Designing a minibinder for an ASCH domain-containing protein

A strand-borne phenylalanine, with a cysteine, an isoleucine and a histidine nearby, marks the site addressed here on an ASCH domain-containing protein from unclassified Methanocorpusculaceae. An 83-residue minibinder meets it with four strands and a loop.

Target sequence: MSKIILPFSQQMQAAIKDGRKCCTSRTHKKGEAGDIFSIDGQLFRITHIIEMYADSVAKELYGAEGFNSPAGFIGWWTANKGKFDPVQVLQVHFFAAVLPVQSVGFVSAAKV

Starting binder: MVHVFKVDDNIILILHILKDKKTIIIVVLRNSDGKWKPLNPEYKEYSVKEAIKYLKDLKKEMGKKNPKLAKVVDKMIKILRKL

This is the structural model for those sequences.
């Protein structure tokens, strides 16, 4: 488990803080499962990293990426990366907010 | 190899079978009121047997209220049993 820097645009930072976005797809791994990043002091843990074709991300995970449609994701990708290659293998990083100690106690009580 | 299953508008199940065909990652995503989160926030690599048990437990917990989820879980278990 490491603290890492995982950059996001202001729009994507807002989506993450608001809970609308729970994954980010990158061309390379930016860390490992268990790693922590922060956005404005709020902590998030990478829960899973999986490999997916870009087209599969657009079709299946656009909502979890913080977009309203596959076309929205593809348009953003094209604008920011220059082109959308549907068979490019992406590293999809899933993440969740790190909860306070009080929430950890709740999880322990639910274990029974 | 990755299998993605859209159960409904609010649940996505992901089955990631690593190259050794013995190590399994499962991601369960749920949308509640426009907010996506993994329901299984702790990273875990499962053996095939452990993955099947996890999926059976998921079906037991959520399958009565969501028959589509139960059917998808059965399909995922079938895939795992062929390994």
């Amino acid at each position: 488990m490491s603290k890492i820097i995982l950059p996001f645009s202001q729009q994507m930072q807002a989506a993450i803080k608001d809970g609308r976005k729970c994954c980010t797809s990158r061309t390379h791994k930016k860390g490992e499962a268990g790693d922590i990043f922060s956005i404005d002091g709020q902590l998030f843990r990478i829960t899973h990293i999986i490999e997916m074709y870009a087209d599969s991300v657009a079709k299946e995970l656009y909502g979890a990426e913080g977009f309203n449609s596959p076309a929205g994701f593809i348009g953003w990708w094209t604008a920011n990366k220059g082109k959308f290659d549907p068979v490019q293998v992406l590293q999809v990083h899933f993440f969740a907010a790190v909860l306070p100690v009080q929430s950890v106690g709740f999880v322990s009580a639910a274990k029974v | 190899m990755v299998h993605v299953f859209k159960v409904d508008d609010n649940i996505i199940l992901i089955l990631h079978i690593l190259k050794d065909k013995k190590t399994i990652i499962i991601v369960v995503l749920r949308n509640s009121d426009g907010k996506w989160k993994p329901l299984n926030p702790e990273y875990k690599e499962y053996s095939v047997k452990e993955a099947i048990k996890y999926l059976k437990d998921l079906k037991k917990e959520m399958g009565k209220k969501n028959p589509k989820l139960a059917k998808v879980v059965d399909k995922m278990i079938k895939i795992l049993r062929k390994l």

All structures, and the effect of every substitution, are computed rather than measured. Each mutant is made from, and compared with, the best binder so far, called the template.

1. With I12→F, H16→M and I25→E installed, the mutant is predicted to be a far inferior binder. In the template, these positions touch target L61, I50 and H48, respectively. The mutant cannot be placed reliably on the target, so its contacts offer no explanation, and the starting design is retained.

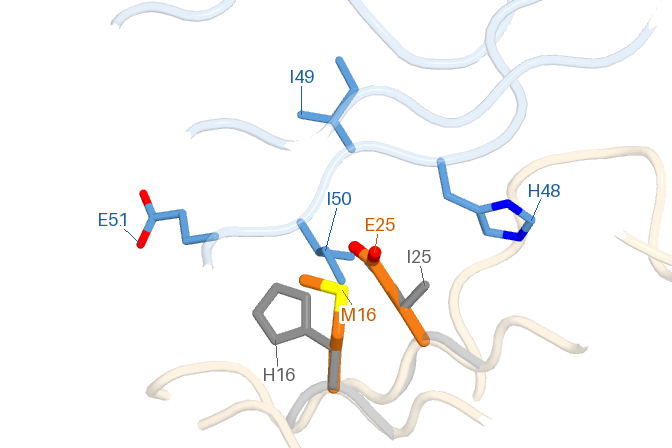
H16→M and I25→E are overlaid on the template's pose near target H48, I50 and E51, with old side chains gray, new ones orange and target residues blue. Only one of the repeated predictions is pictured each time, with dashes for its possible hydrogen bonds; the text goes by what most predictions agree on, which may be fewer bonds.

2. Following H16→F, P41→N and E42→D, the binder is expected to bind more tightly. F16 keeps the contact with target I50 and reaches E51, while the two loop positions contribute little direct contact. The binder shifts, bringing its V2 against target M52 and its P38 against target T47 while giving up other contacts. No single substitution can be credited, and all three enter the template.

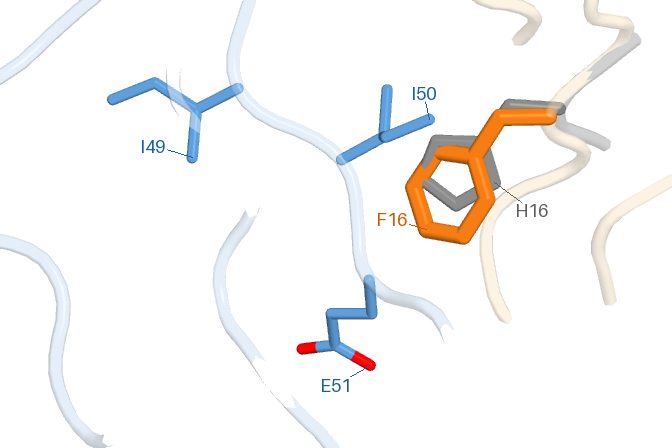
H16→F is shown beside target I49, I50 and E51.

3. The prediction for F16→K is a probable large gain in affinity. Like phenylalanine, lysine rests against target I50, but it also forms a salt bridge with target E51. A hydrocarbon stem ending in a positive charge plausibly suits this pairing of nonpolar and acidic neighbors. The pose shifts too, adding a hydrogen bond from binder K6 to target Y62. K16 is carried forward.

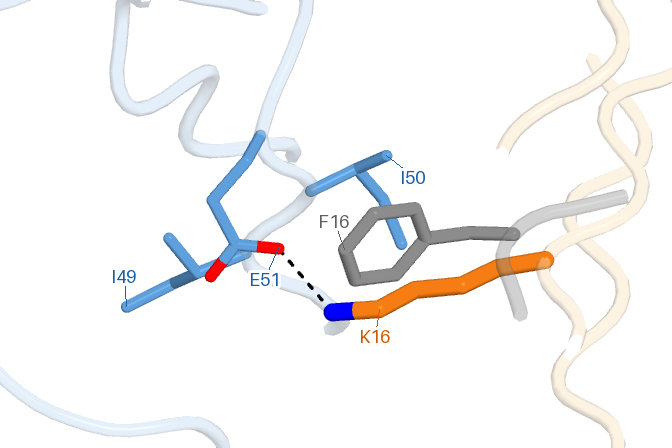
F16→K is shown beside target I49, I50 and E51.

4. On evaluation, K35→R is modelled to bind about as strongly as the template. Either residue hydrogen-bonds to the backbone of target D18 and lies against G19, so the two long, basic side chains appear interchangeable here. The template keeps K35.

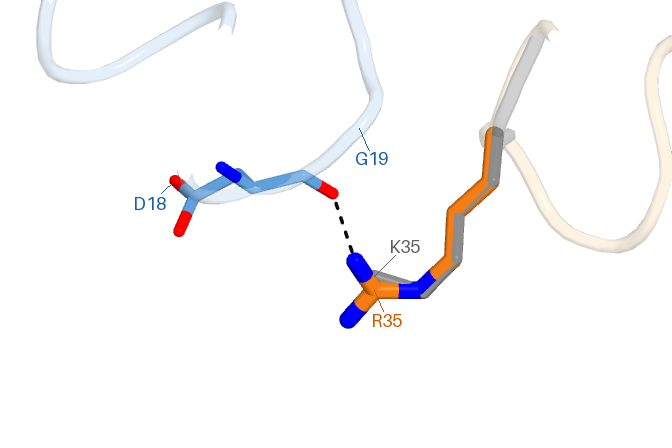
K35→R is shown with target D18 and G19.

5. With L29→K in place, the mutant is predicted to be an inferior binder. Leucine contacts target F94, whereas lysine finds no lasting partner. The binder moves, and its V27 leaves target H48 and I50. The aromatic ring probably favors a nonpolar neighbor over a charged one, and L29 stays.

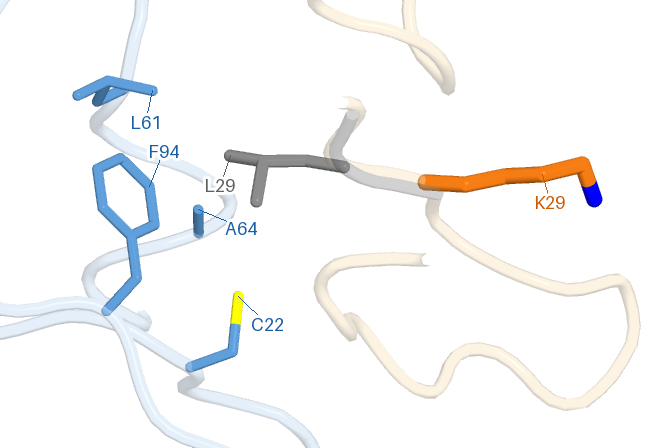
L29→K is shown with target C22, L61, A64 and F94.

6. Following N40→L, the binder is expected to hold the target more tightly. Asparagine only grazes target T47 and H48, and leucine only T47, so direct contact does not explain the gain. The effect may be indirect, since binder I25, L29 and Y43 pick up contacts with target H48, C22 and T47, respectively. L40 joins the template.

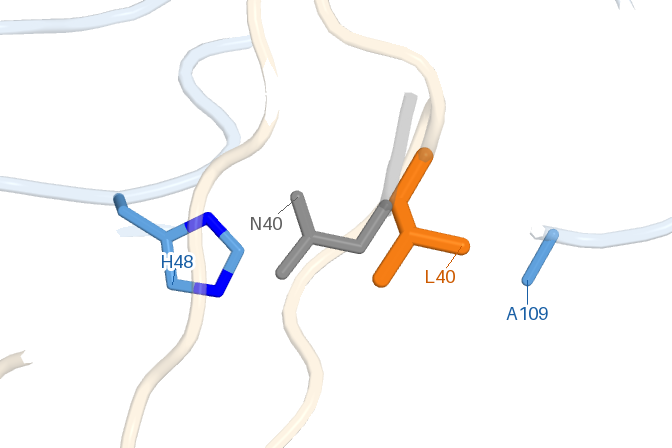
N40→L is shown with target H48 and A109.

7. For Y43→S, the computed result is probably a large loss of affinity. Tyrosine spans target A33, T47 and H48, which the much shorter serine merely brushes. The backbone hydrogen bond from binder K44 to target H48 also disappears, suggesting that the ring helps seat this loop. Y43 is kept.

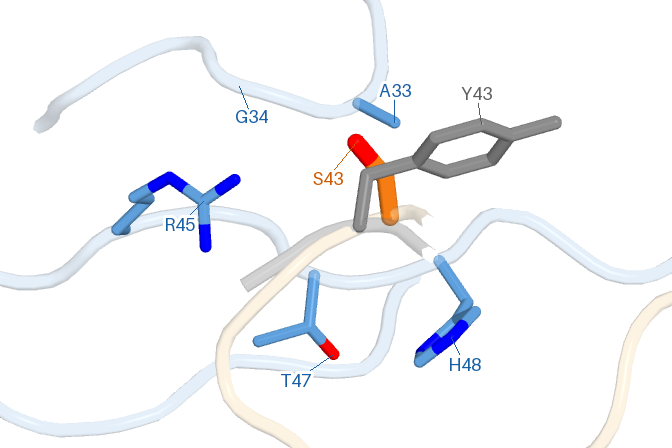
Y43→S is shown with target A33, R45, T47 and H48.

8. Evaluated together, F5→K, I12→V, K35→R and D42→E give stronger predicted binding than the template. V12 still meets target L61, R35 preserves the contacts with target D18 and G19, and K5 and E42 sit at the fringe. The clearest change is at binder K6, which gains a backbone hydrogen bond to target E60 and settles against E60 and Y62. This may underlie the improvement, though it cannot be traced to one substitution. All four are carried forward.

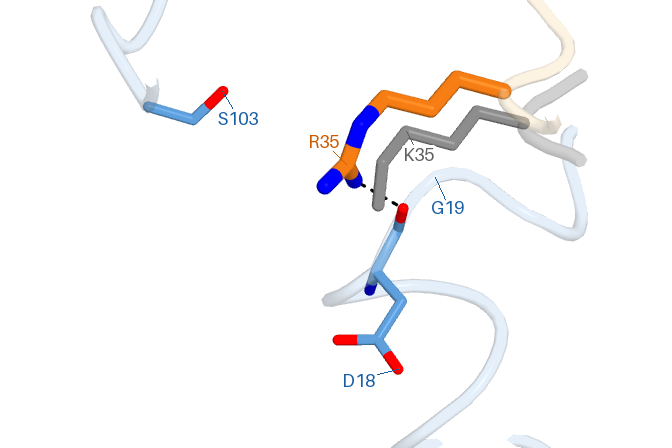
K35→R is shown with target D18, G19 and S103.

9. With V4→I, P38→G, E42→Q and Y43→F installed, the mutant is expected to be a poorer binder. I4 adds contact with target L61, and Q42 makes a backbone hydrogen bond to target H48. However, G38 gives up proline's contacts with target C22, F95 and A96, and F43 does not hold the patch that tyrosine covers. These losses probably outweigh the additions, and the template is unchanged.

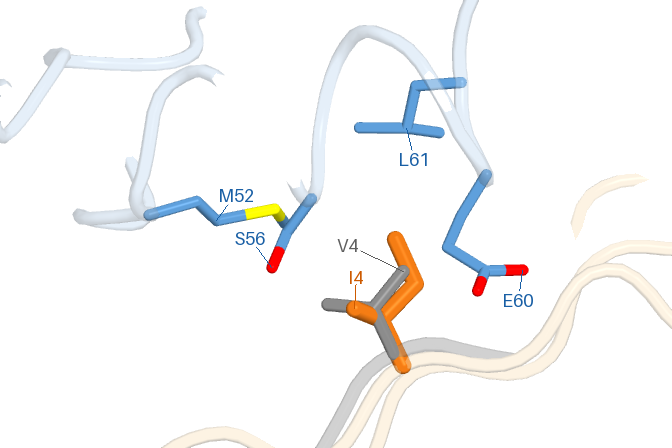
V4→I is shown with target M52, E60 and L61.

10. Following K6→D, the binder is predicted to bind less tightly. The backbone hydrogen bond to target E60 survives, but aspartate loses contact with target Y62 and brings a negative charge close to E60. Repulsion and shorter reach are both plausible causes. K6 remains.

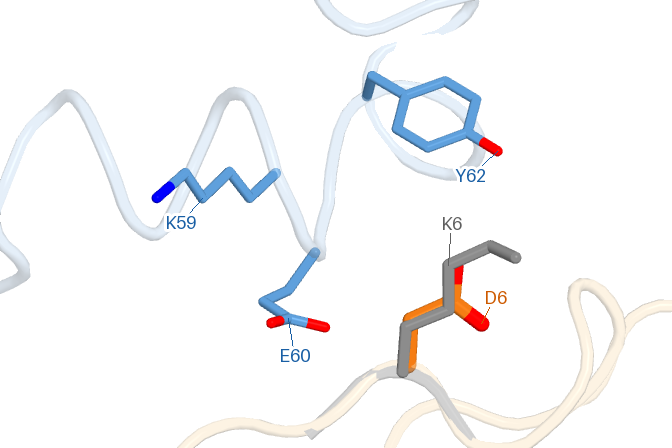
K6→D is shown with target K59, E60 and Y62.

11. For K6→R, the prediction is probably no real difference in affinity. Arginine keeps lysine's contacts with target E60 and Y62 and adds a hydrogen bond to Y62 without evident benefit. Taken with the aspartate result, this suggests that either long, positive side chain will serve. The template keeps lysine.

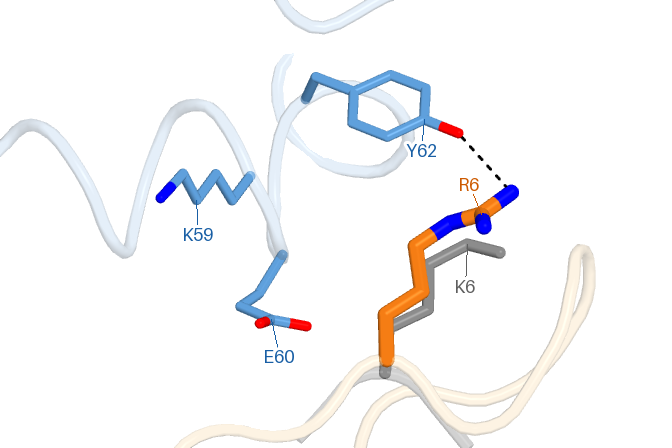
K6→R is shown with target K59, E60 and Y62.

12. On evaluation, E42→R is computed to bind about as strongly as the template. Both residues only skim target T47 and H48, which probably explains why even a charge reversal matters so little. E42 stays.

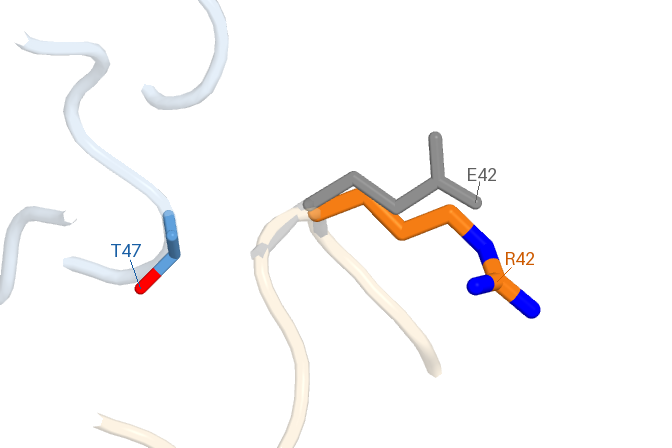
E42→R is shown near target T47.

13. With V4→G, L29→I and K44→Y installed, the mutant is predicted to be an inferior binder. I29 preserves leucine's contacts with target C22 and F94. In contrast, G4 loses target M52 and scarcely reaches E60, and Y44 lacks the backbone hydrogen bond to target H48. Positions 4 and 44 are thus the likelier causes, though neither is tested alone. None of the three is adopted.

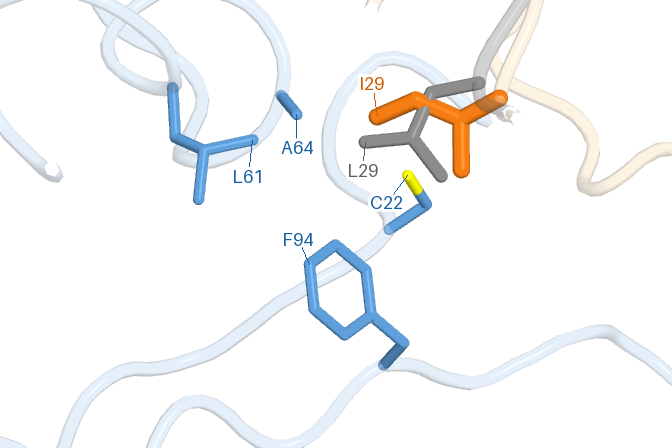
L29→I is shown with target C22, L61, A64 and F94.

14. Following V4→N, K6→H and W36→M, the binder is expected to bind far less tightly. N4 retains target M52 but loses E60, while H6 keeps lysine's contacts. M36 holds the main-chain hydrogen bond with target G19 and still touches C22 and A64, but loses both the contact and the hydrogen bond that tryptophan makes with target G63. Removing the broad indole and its NH donor may be costly, although the other substitutions could contribute. The template stands.

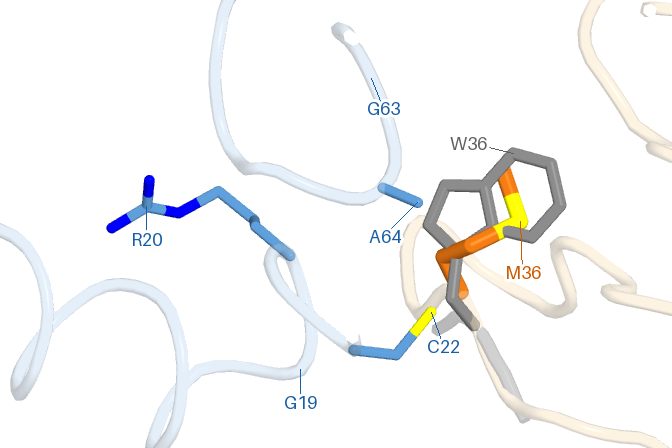
W36→M is shown with target G19, C22, G63 and A64.

15. The computed verdict on R35→P is probably a large loss of affinity. Proline still touches target G19 but loses the hydrogen bond to the backbone of D18. Binder I25, V27 and P38 also part from target H48, F94 and C22, respectively. Proline has no hydrogen-bond donor and fits poorly in strands, so it may unsettle the sheet beyond its own position. R35 is retained.

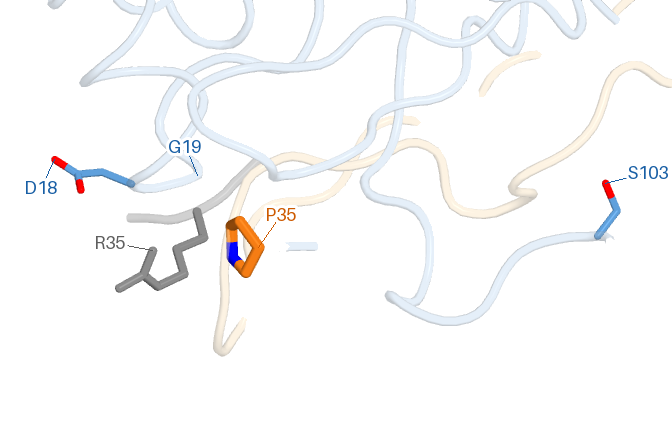
R35→P is shown with target D18, G19 and S103.

16. Evaluated together, V12→Y, W36→V and E42→S give far weaker predicted binding. In the template, V12 meets target L61, W36 engages target G19, C22, G63 and A64, and E42 is peripheral. No dependable pose emerges for the mutant, so crowding at position 12 and loss of the indole remain conjectures. The substitutions are dropped.

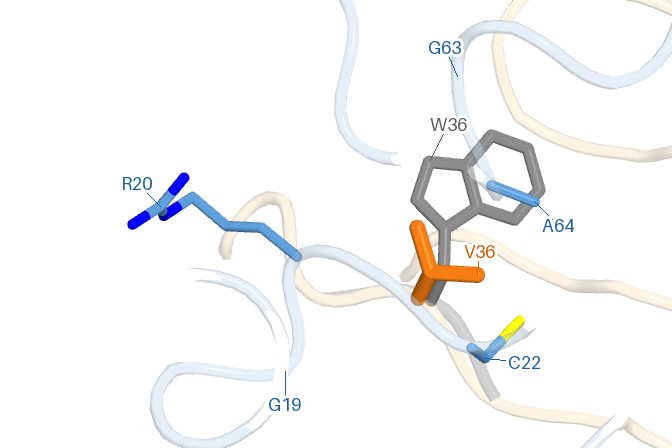
W36→V is overlaid on the template's pose near target G19, C22, G63 and A64.

The best design is mutant 8, predicted to bind far better than the starting binder. It accumulates F5→K, I12→V, H16→K, K35→R, N40→L and P41→N, with position 42 restored to glutamate.

Final binder: MVHVKKVDDNIVLILKILKDKKTIIIVVLRNSDGRWKPLLNEYKEYSVKEAIKYLKDLKKEMGKKNPKLAKVVDKMIKILRKL

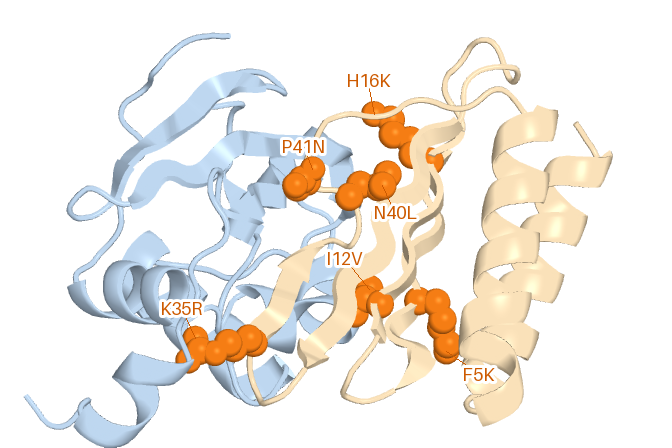
The final complex is shown with the target pale blue, the binder pale orange and the side chains that differ from the start as orange spheres.

For this target, the predictions favor a nonpolar sheet face combined with a few well-placed positive charges. Binder V2, V4, V12, I14, I25, V27 and L29 supply aliphatic contacts across target H48, I50, M52, L61 and F94. Lysine at binder position 16 pairs with target E51, and lysine or arginine serves both at position 6, beside target E60 and Y62, and at position 35, beside the backbone of target D18. Tyrosine is favored at position 43, over target A33, T47 and H48. Binder W36 and P38 also look worth keeping, although that evidence comes only from combined substitutions, while position 42 tolerates either charge. The predictions argue against aspartate at 6, lysine at 29, proline at 35 and a side chain as small as serine at 43.